The target is a Crinkler effector protein N-terminal domain-containing protein from Phytophthora.

Target sequence: MVALYCAVVGVAGSAFPVDIDENKSVGHLKKAIAEDQKCDFAASKLQLYLVKKGGTWLKSKDLLMMRKGEIPGEDESHYMNEELEDPTDKICTKFPSTIPDGTIHVLVVVPEEESGRKREDEQSRHQQEAKEQRYR

Starting minibinder sequence: GAKRVQREAARVLREAYRILESASDEEFLREYDRMLDKFERERKRLRRLRRERGVSPPQKIFSYMLEGWLDEANELFNRRFFRVIRKRRRQ

Predicted structure:
């Protein structure tokens, strides 16, 4: 059993842990993430990426700075260069048994159709609420 | 190029957090509409970037992350906006 820290790309929120048996597959990891996030679409639609740069995991503190626009001079896309494409791959072959504290391990990409729809609905509701408040 | 679009989005994020951290409520209200327009403009630019040919998968993912962070800043702006408006009504 290992805890993997995941972050959903394109959605507000912080990283969240997912506990998984290291002998389980990437496909099981997708299911675990979908259950934790209460997805209303098939878990197989999730795309997962390892968050490593030159063998080093992304630090949670660095992610916090990046979300405020404080992006280091290096190309941050290097962290996202390995997709977990094969759902049959085992967790133990993709992740070491020891992972440094304070790191993010998995980026979760949600289908653009689902992400875009939810984002648009939320923005429309907030903008309408803002207009109603100002109109008073 | 991809780097330029991403740098512009990052600049808007820095501006947003500077305003959130340092602006008075009065200054914030004056900036609110302008910043919401900037958030939407940059999100549209990032969506367009992801659909272009020649953009690598890592660049597409980073553009998607930037879009999400712009959404988060937008949410923080909306939450402060409603908090400020409610406070002024009580006065």
């Amino acid at each position: 059993m290992v805890a993997l820290y995941c972050a959903v790309v394109g959605v507000a929120g912080s990283a969240f842990p997912v506990d998984i048996d290291e002998n389980k597959s990437v496909g099981h990891l997708k299911k675990a993430i979908a259950e934790d996030q209460k997805c209303d679409f098939a878990a197989s639609k999730l795309q997962l990426y390892l968050v490593k740069k030159g063998g080093t995991w992304l630090k949670s503190k660095d992610l916090l700075m990046m979300r405020k626009g404080e992006i280091p001079g290096e190309d941050e896309s290097h962290y996202m260069n390995e997709e977990l494409e094969d759902p049959t791959d085992k967790i133990c072959t993709k992740f070491p048994s020891t992972i440094p504290d304070g790191t993010i391990h998995v980026l979760v990409v949600v289908p653009e159709e689902e992400s875009g729809r939810k984002r648009e609905d939320e923005q429309s509701r907030h903008q309408q609420e803002a207009k109603e408040q100002r109109y008073r | 190029g991809a780097k330029r679009v991403q740098r512009e989005a990052a600049r808007v994020l820095r501006e947003a957090y500077r305003i959130l951290e340092s602006a008075s409520d009065e200054e914030f209200l004056r900036e609110y509409d302008r910043m919401l327009d900037k958030f939407e403009r940059e999100r549209k630019r990032l969506r367009r970037l992801r659909r272009e040919r020649g953009v690598s998968p890592p660049q597409k993912i980073f553009s998607y992350m930037l879009e999400g962070w712009l959404d988060e800043a937008n949410e923080l702006f909306n939450r402060r906006f409603f908090r400020v408006i409610r406070k002024r009504r009580r006065q």

All structures and binding outcomes here come from computed predictions of the interface, not from measurements.

## Trial 1: position 14

R14→M is predicted to impair binding severely relative to the starting design, our first reference. In the binder's first helix, R14 hydrogen-bonds to the backbone of target G69 and rests against G69 and E70. Methionine cannot donate that side-chain bond, which may explain the loss, although the variant cannot be placed reliably on the target.

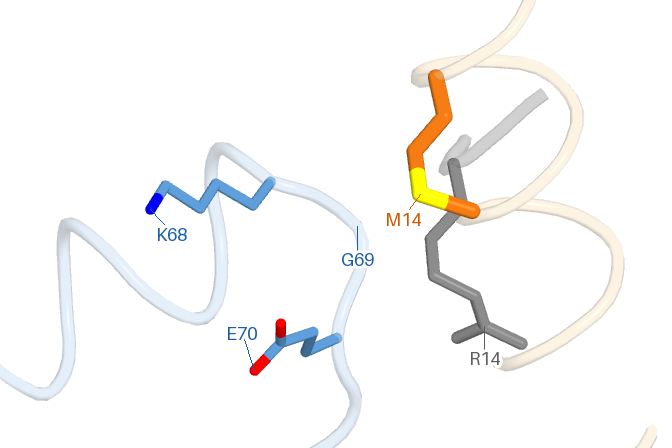
R14→M near target K68, G69 and E70, with the old side chain in gray, the new one in orange and target residues in blue. The close-ups each come from a single predicted structure, whose polar contacts are dashed; the text goes by what most predictions agree on, which may be fewer bonds.

## Trial 2: position 69

With W69→E, predicted affinity decreases sharply. The tryptophan, in the binder's third helix, lies against L63, M66 and R67 of a target helix. A small, charged glutamate probably cannot cover this largely nonpolar surface, but its position in the model is uncertain.

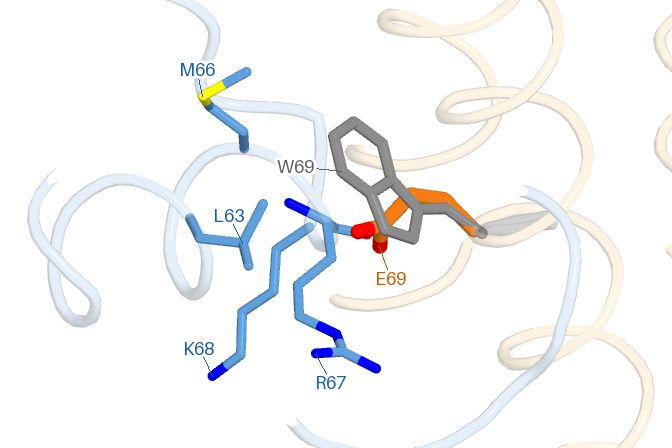
W69→E, overlaid on the reference pose, beside target L63, M66 and R67.

## Trial 3: position 17

Y17→P is predicted to destabilize the complex greatly. The tyrosine leans on target K68 from the first helix. Proline removes the aromatic ring and may also distort the helix, since it lacks a backbone NH. No dependable binding arrangement emerges to check this against.

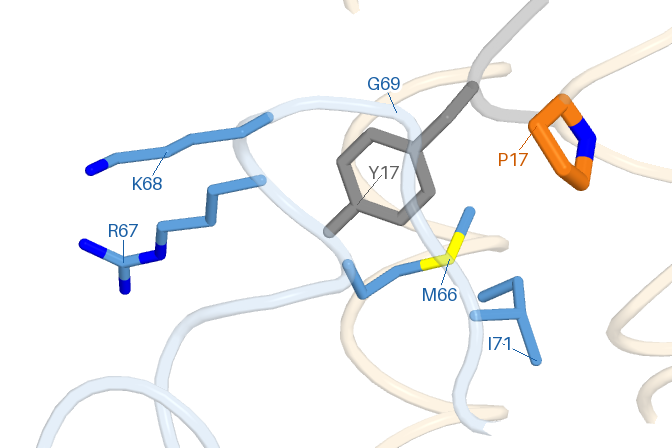
Y17→P near target R67, K68 and G69.

## Trial 4: position 13

L13→H is predicted to be very harmful. The leucine, also in the first helix, sits against target G69. A glycine allows close approach, which may suit an aliphatic side chain better than a polar ring. The variant's placement is again too uncertain to read contacts from.

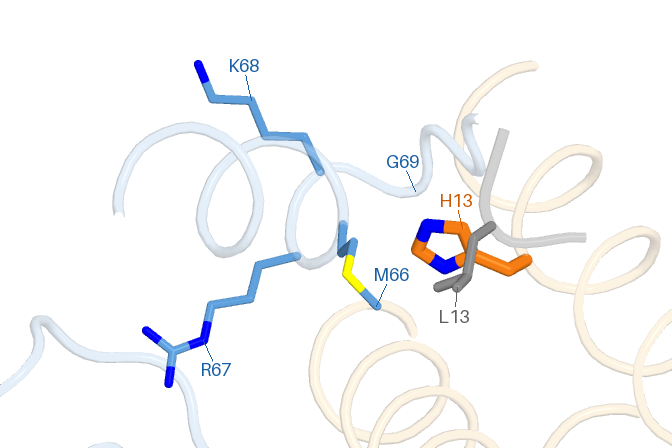
L13→H near target K68 and G69.

## Trial 5: position 17

Predicted affinity increases with Y17→W. Like tyrosine, tryptophan lies against target K68, and its larger ring plausibly covers more of the lysine's hydrocarbon chain. Elsewhere, binder N74 meets target Q123, and an unfavorable approach between binder R47 and target R119 disappears. This variant becomes the reference.

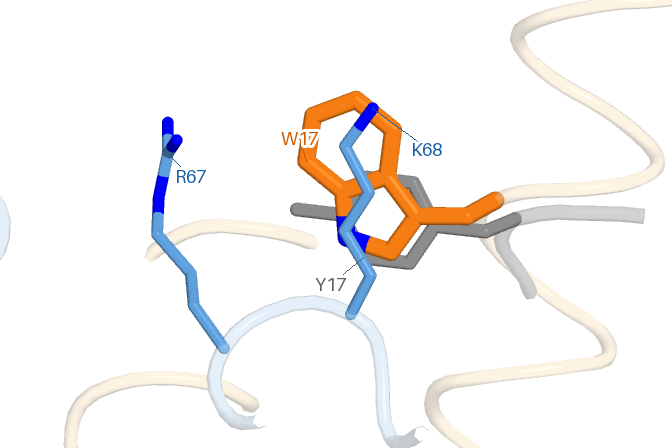
Y17→W beside target R67 and K68.

## Trial 6: position 58

P58→F is predicted to impair binding. Proline, early in the third helix, nestles against target S77, M80 and N81. Phenylalanine touches E76 and Y79 instead, and binder F62 loses target S77. The ring seems too bulky for the original spot, and new hydrogen bonds to target Q123 elsewhere do not compensate.

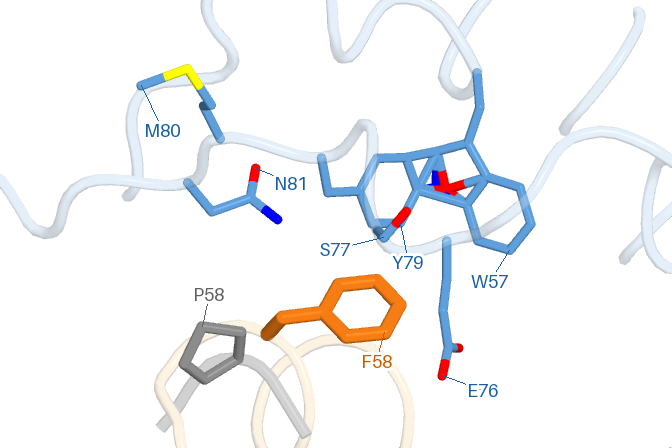
P58→F among target E76, S77, Y79, M80 and N81.

## Trial 7: position 75

E75→N leaves predicted affinity essentially unchanged. The third-helix glutamate only grazes target Q123, and asparagine only grazes E122, Q123 and H126. Charge appears to matter little at this peripheral position. The reference keeps E75.

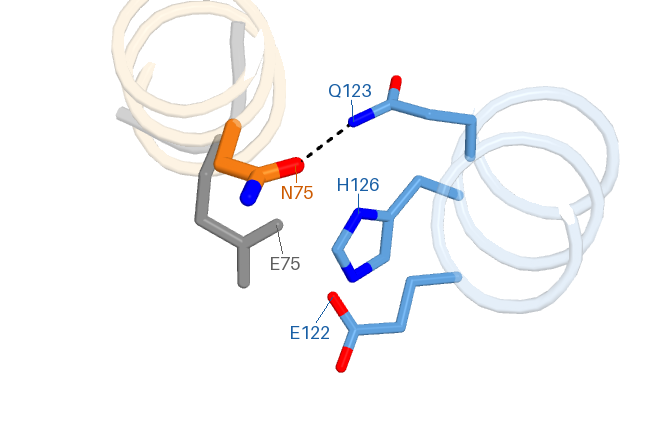
E75→N near target E122, Q123 and H126.

## Trial 8: position 10

A10→L is predicted to destabilize the complex. Both residues reach from the first helix to target G69 and I71, so the extra bulk finds no new partner, while binder F62 loses target S77. Leucine may crowd a space that alanine already fills.

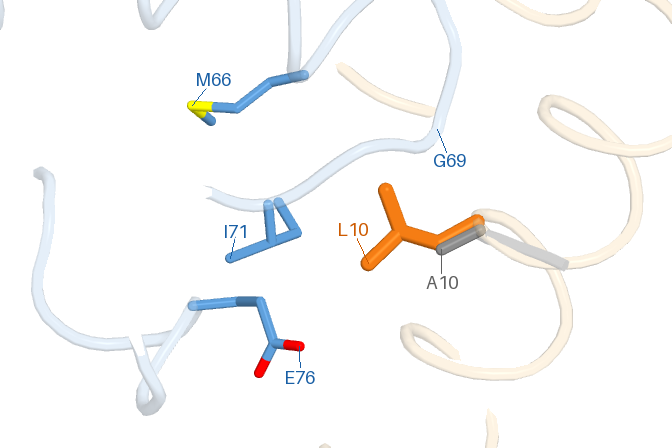
A10→L beside target G69 and I71.

## Trial 9: position 3

K3→N is predicted to be harmless, though it brings no gain. The lysine near the binder's N-terminus forms a salt bridge with target E74, whereas asparagine just brushes D75. Such a bridge at the edge of an interface may be worth little because water competes for both charges. K3 stays.

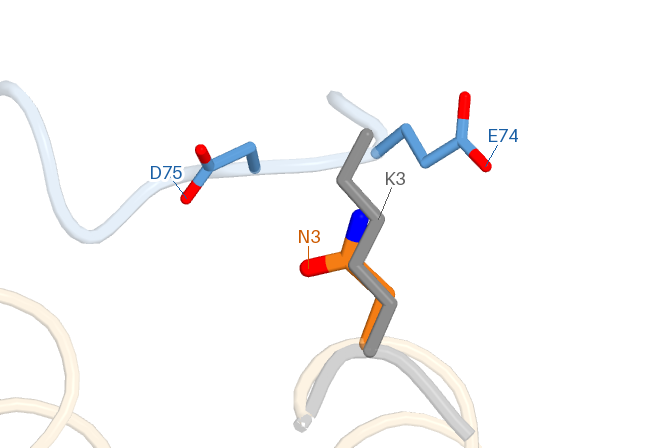
K3→N near target E74 and D75.

## Trial 10: position 10

Predicted affinity decreases with A10→Y. Tyrosine keeps alanine's contacts with target G69 and I71, reaches M66 and hydrogen-bonds to E76. However, binder L13, R14 and P58 lose their packing against target G69, E70 and M80, respectively. As with leucine, a larger residue seems to disturb the surrounding fit.

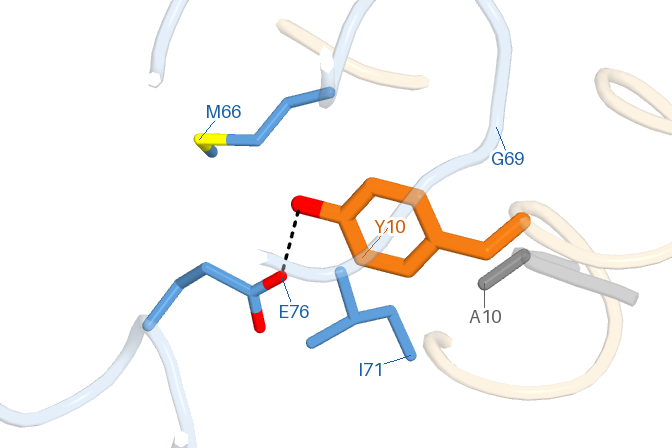
A10→Y among target M66, G69, I71 and E76.

## Trial 11: position 64

Y64→R is predicted to improve binding. In the third helix, tyrosine rests on target V9 and G10 and hydrogen-bonds to S115. Arginine keeps a bond to S115, adds one to the backbone of V110 and lies along E112. A long, positive hydrogen-bond donor likely suits this acidic neighborhood. The change joins W17 in the reference.

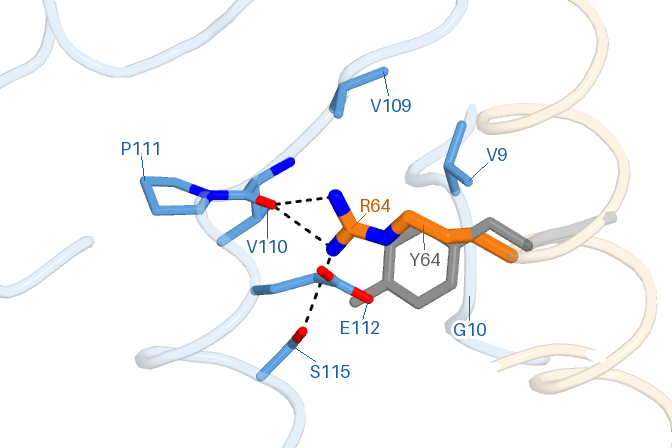
Y64→R near target V9, G10, V110, E112 and S115.

## Trial 12: position 57

P57→K is predicted to stabilize the complex. Proline, at the start of the third helix, hardly reaches target Y49. Lysine hydrogen-bonds to that tyrosine and forms a salt bridge with target E83, so the gain probably comes from engaging polar groups that proline cannot. The reference now carries W17, R64 and K57.

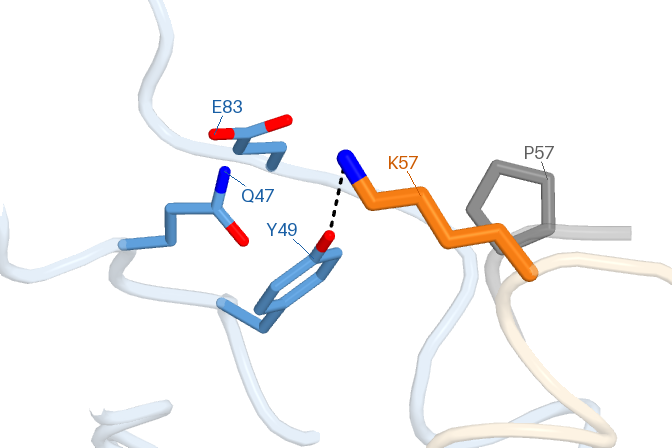
P57→K beside target Y49 and E83.

## Trial 13: position 17

W17→E causes a large decrease in predicted affinity. In the reference, tryptophan covers target R67 and K68. Glutamate still touches R67 and hydrogen-bonds to the backbone of K68 and G69, but binder A10 and L13 lose target G69, and binder R14 loses its backbone bond to K68. An aromatic surface seems to seat this helix better than an opposite charge does.

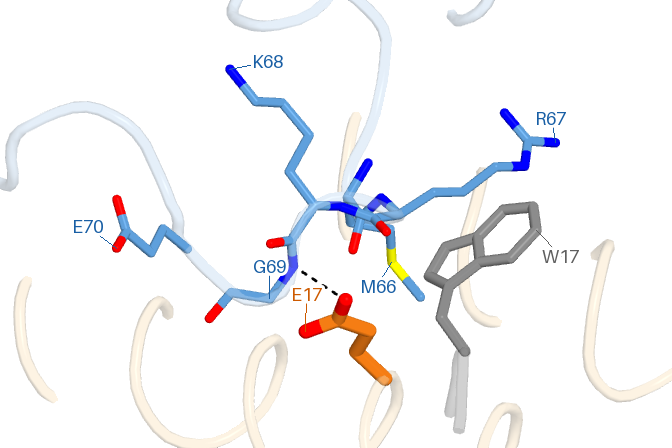
W17→E near target R67, K68 and G69.

## Trial 14: position 59

Q59→S is predicted to be harmful. The third-helix glutamine makes only glancing contact with target S77, and serine has no consistent partner, which alone hardly explains the result. The effect may be indirect, since binder P58 loses target N81 and binder F62 loses S77.

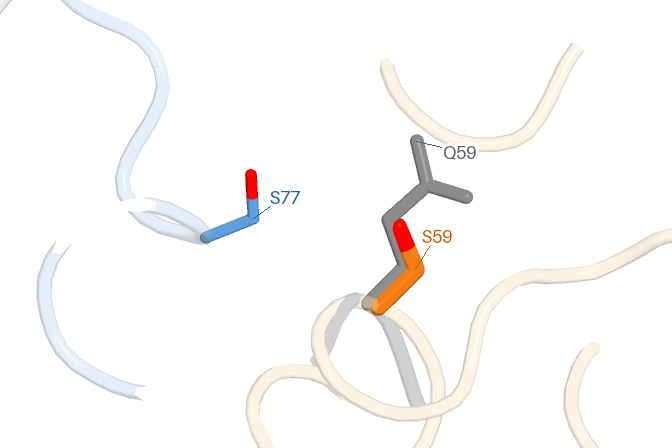
Q59→S near target S77.

## Trial 15: position 64

R64→I is predicted to impair binding. Isoleucine touches target V9, as tyrosine did, but gives up arginine's hydrogen bond to the V110 backbone and its contact with E112. This suggests that reaching the polar groups matters more here than nonpolar packing.

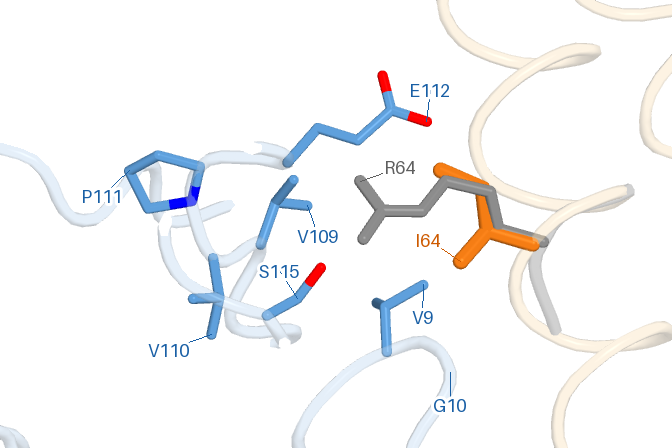
R64→I near target V9, V110 and E112.

## Trial 16: position 69

W69→L is predicted to destabilize the complex strongly. Of tryptophan's target partners, leucine keeps R67 but loses L63 and M66, and binder P58 and F62 also lose contacts. Being hydrophobic is apparently not enough without the breadth of the ring.

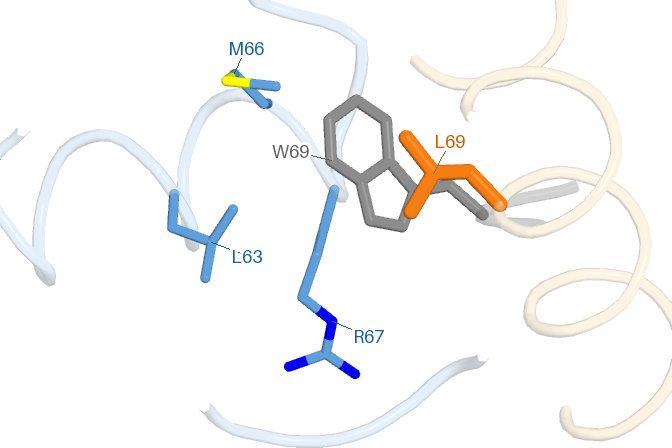
W69→L beside target L63, M66 and R67.

## Trial 17: position 69

With W69→D, predicted affinity decreases steeply. Aspartate also touches R67 but misses L63 and M66 on the target, while binder W17 and E72 lose their contacts with R67, including the salt bridge from E72. All the replacements tried here are smaller than tryptophan, which points to lost coverage as the shared cause.

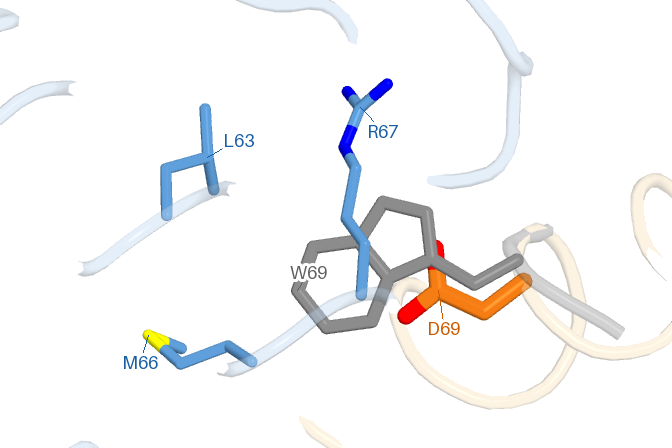
W69→D beside target L63, M66 and R67.

## The resulting design

The best design is the reference from trial 12, combining Y17→W, P57→K and Y64→R. It is predicted to bind far better than the start, and its interface is modelled with confidence.

Final sequence: GAKRVQREAARVLREAWRILESASDEEFLREYDRMLDKFERERKRLRRLRRERGVSKPQKIFSRMLEGWLDEANELFNRRFFRVIRKRRRQ

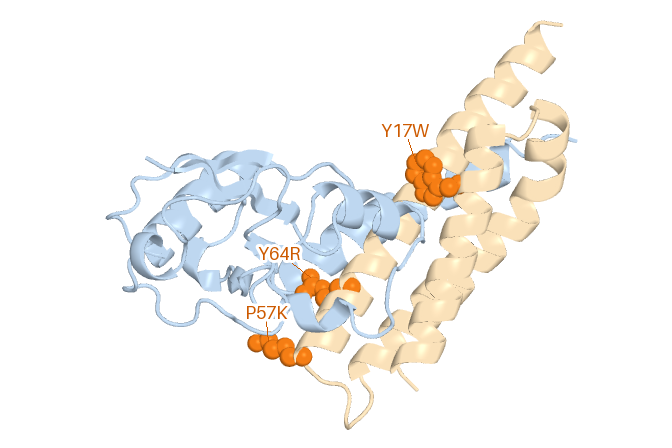
The final complex, with the target in pale blue, the binder in pale orange and the side chains changed by Y17→W, P57→K and Y64→R as orange spheres.

## What the target wants

The predictions favor a close fit around the target's L63–I71 stretch. Binder W69 spans L63, M66 and R67, and an aromatic residue at binder position 17, preferably tryptophan, covers K68. Target G69 is best met by a small A10, an aliphatic L13 and a hydrogen-bonding R14 from the binder.

Along the binder's third helix, the models favor long, positive side chains where polar partners are within reach: K57 for target Y49 and E83, and R64 for the target's V110 backbone and E112. Compact P58 and its neighbor Q59 are best retained. Binder I61, F62 and M65 add nonpolar packing, though they were never varied, while binder positions 3 and 75 tolerate asparagine.

The predictions argue against extra bulk at binder positions 10 and 58, proline at 17, and replacing either tryptophan with a smaller residue, even an acid that seems to match the target's nearby positive charges.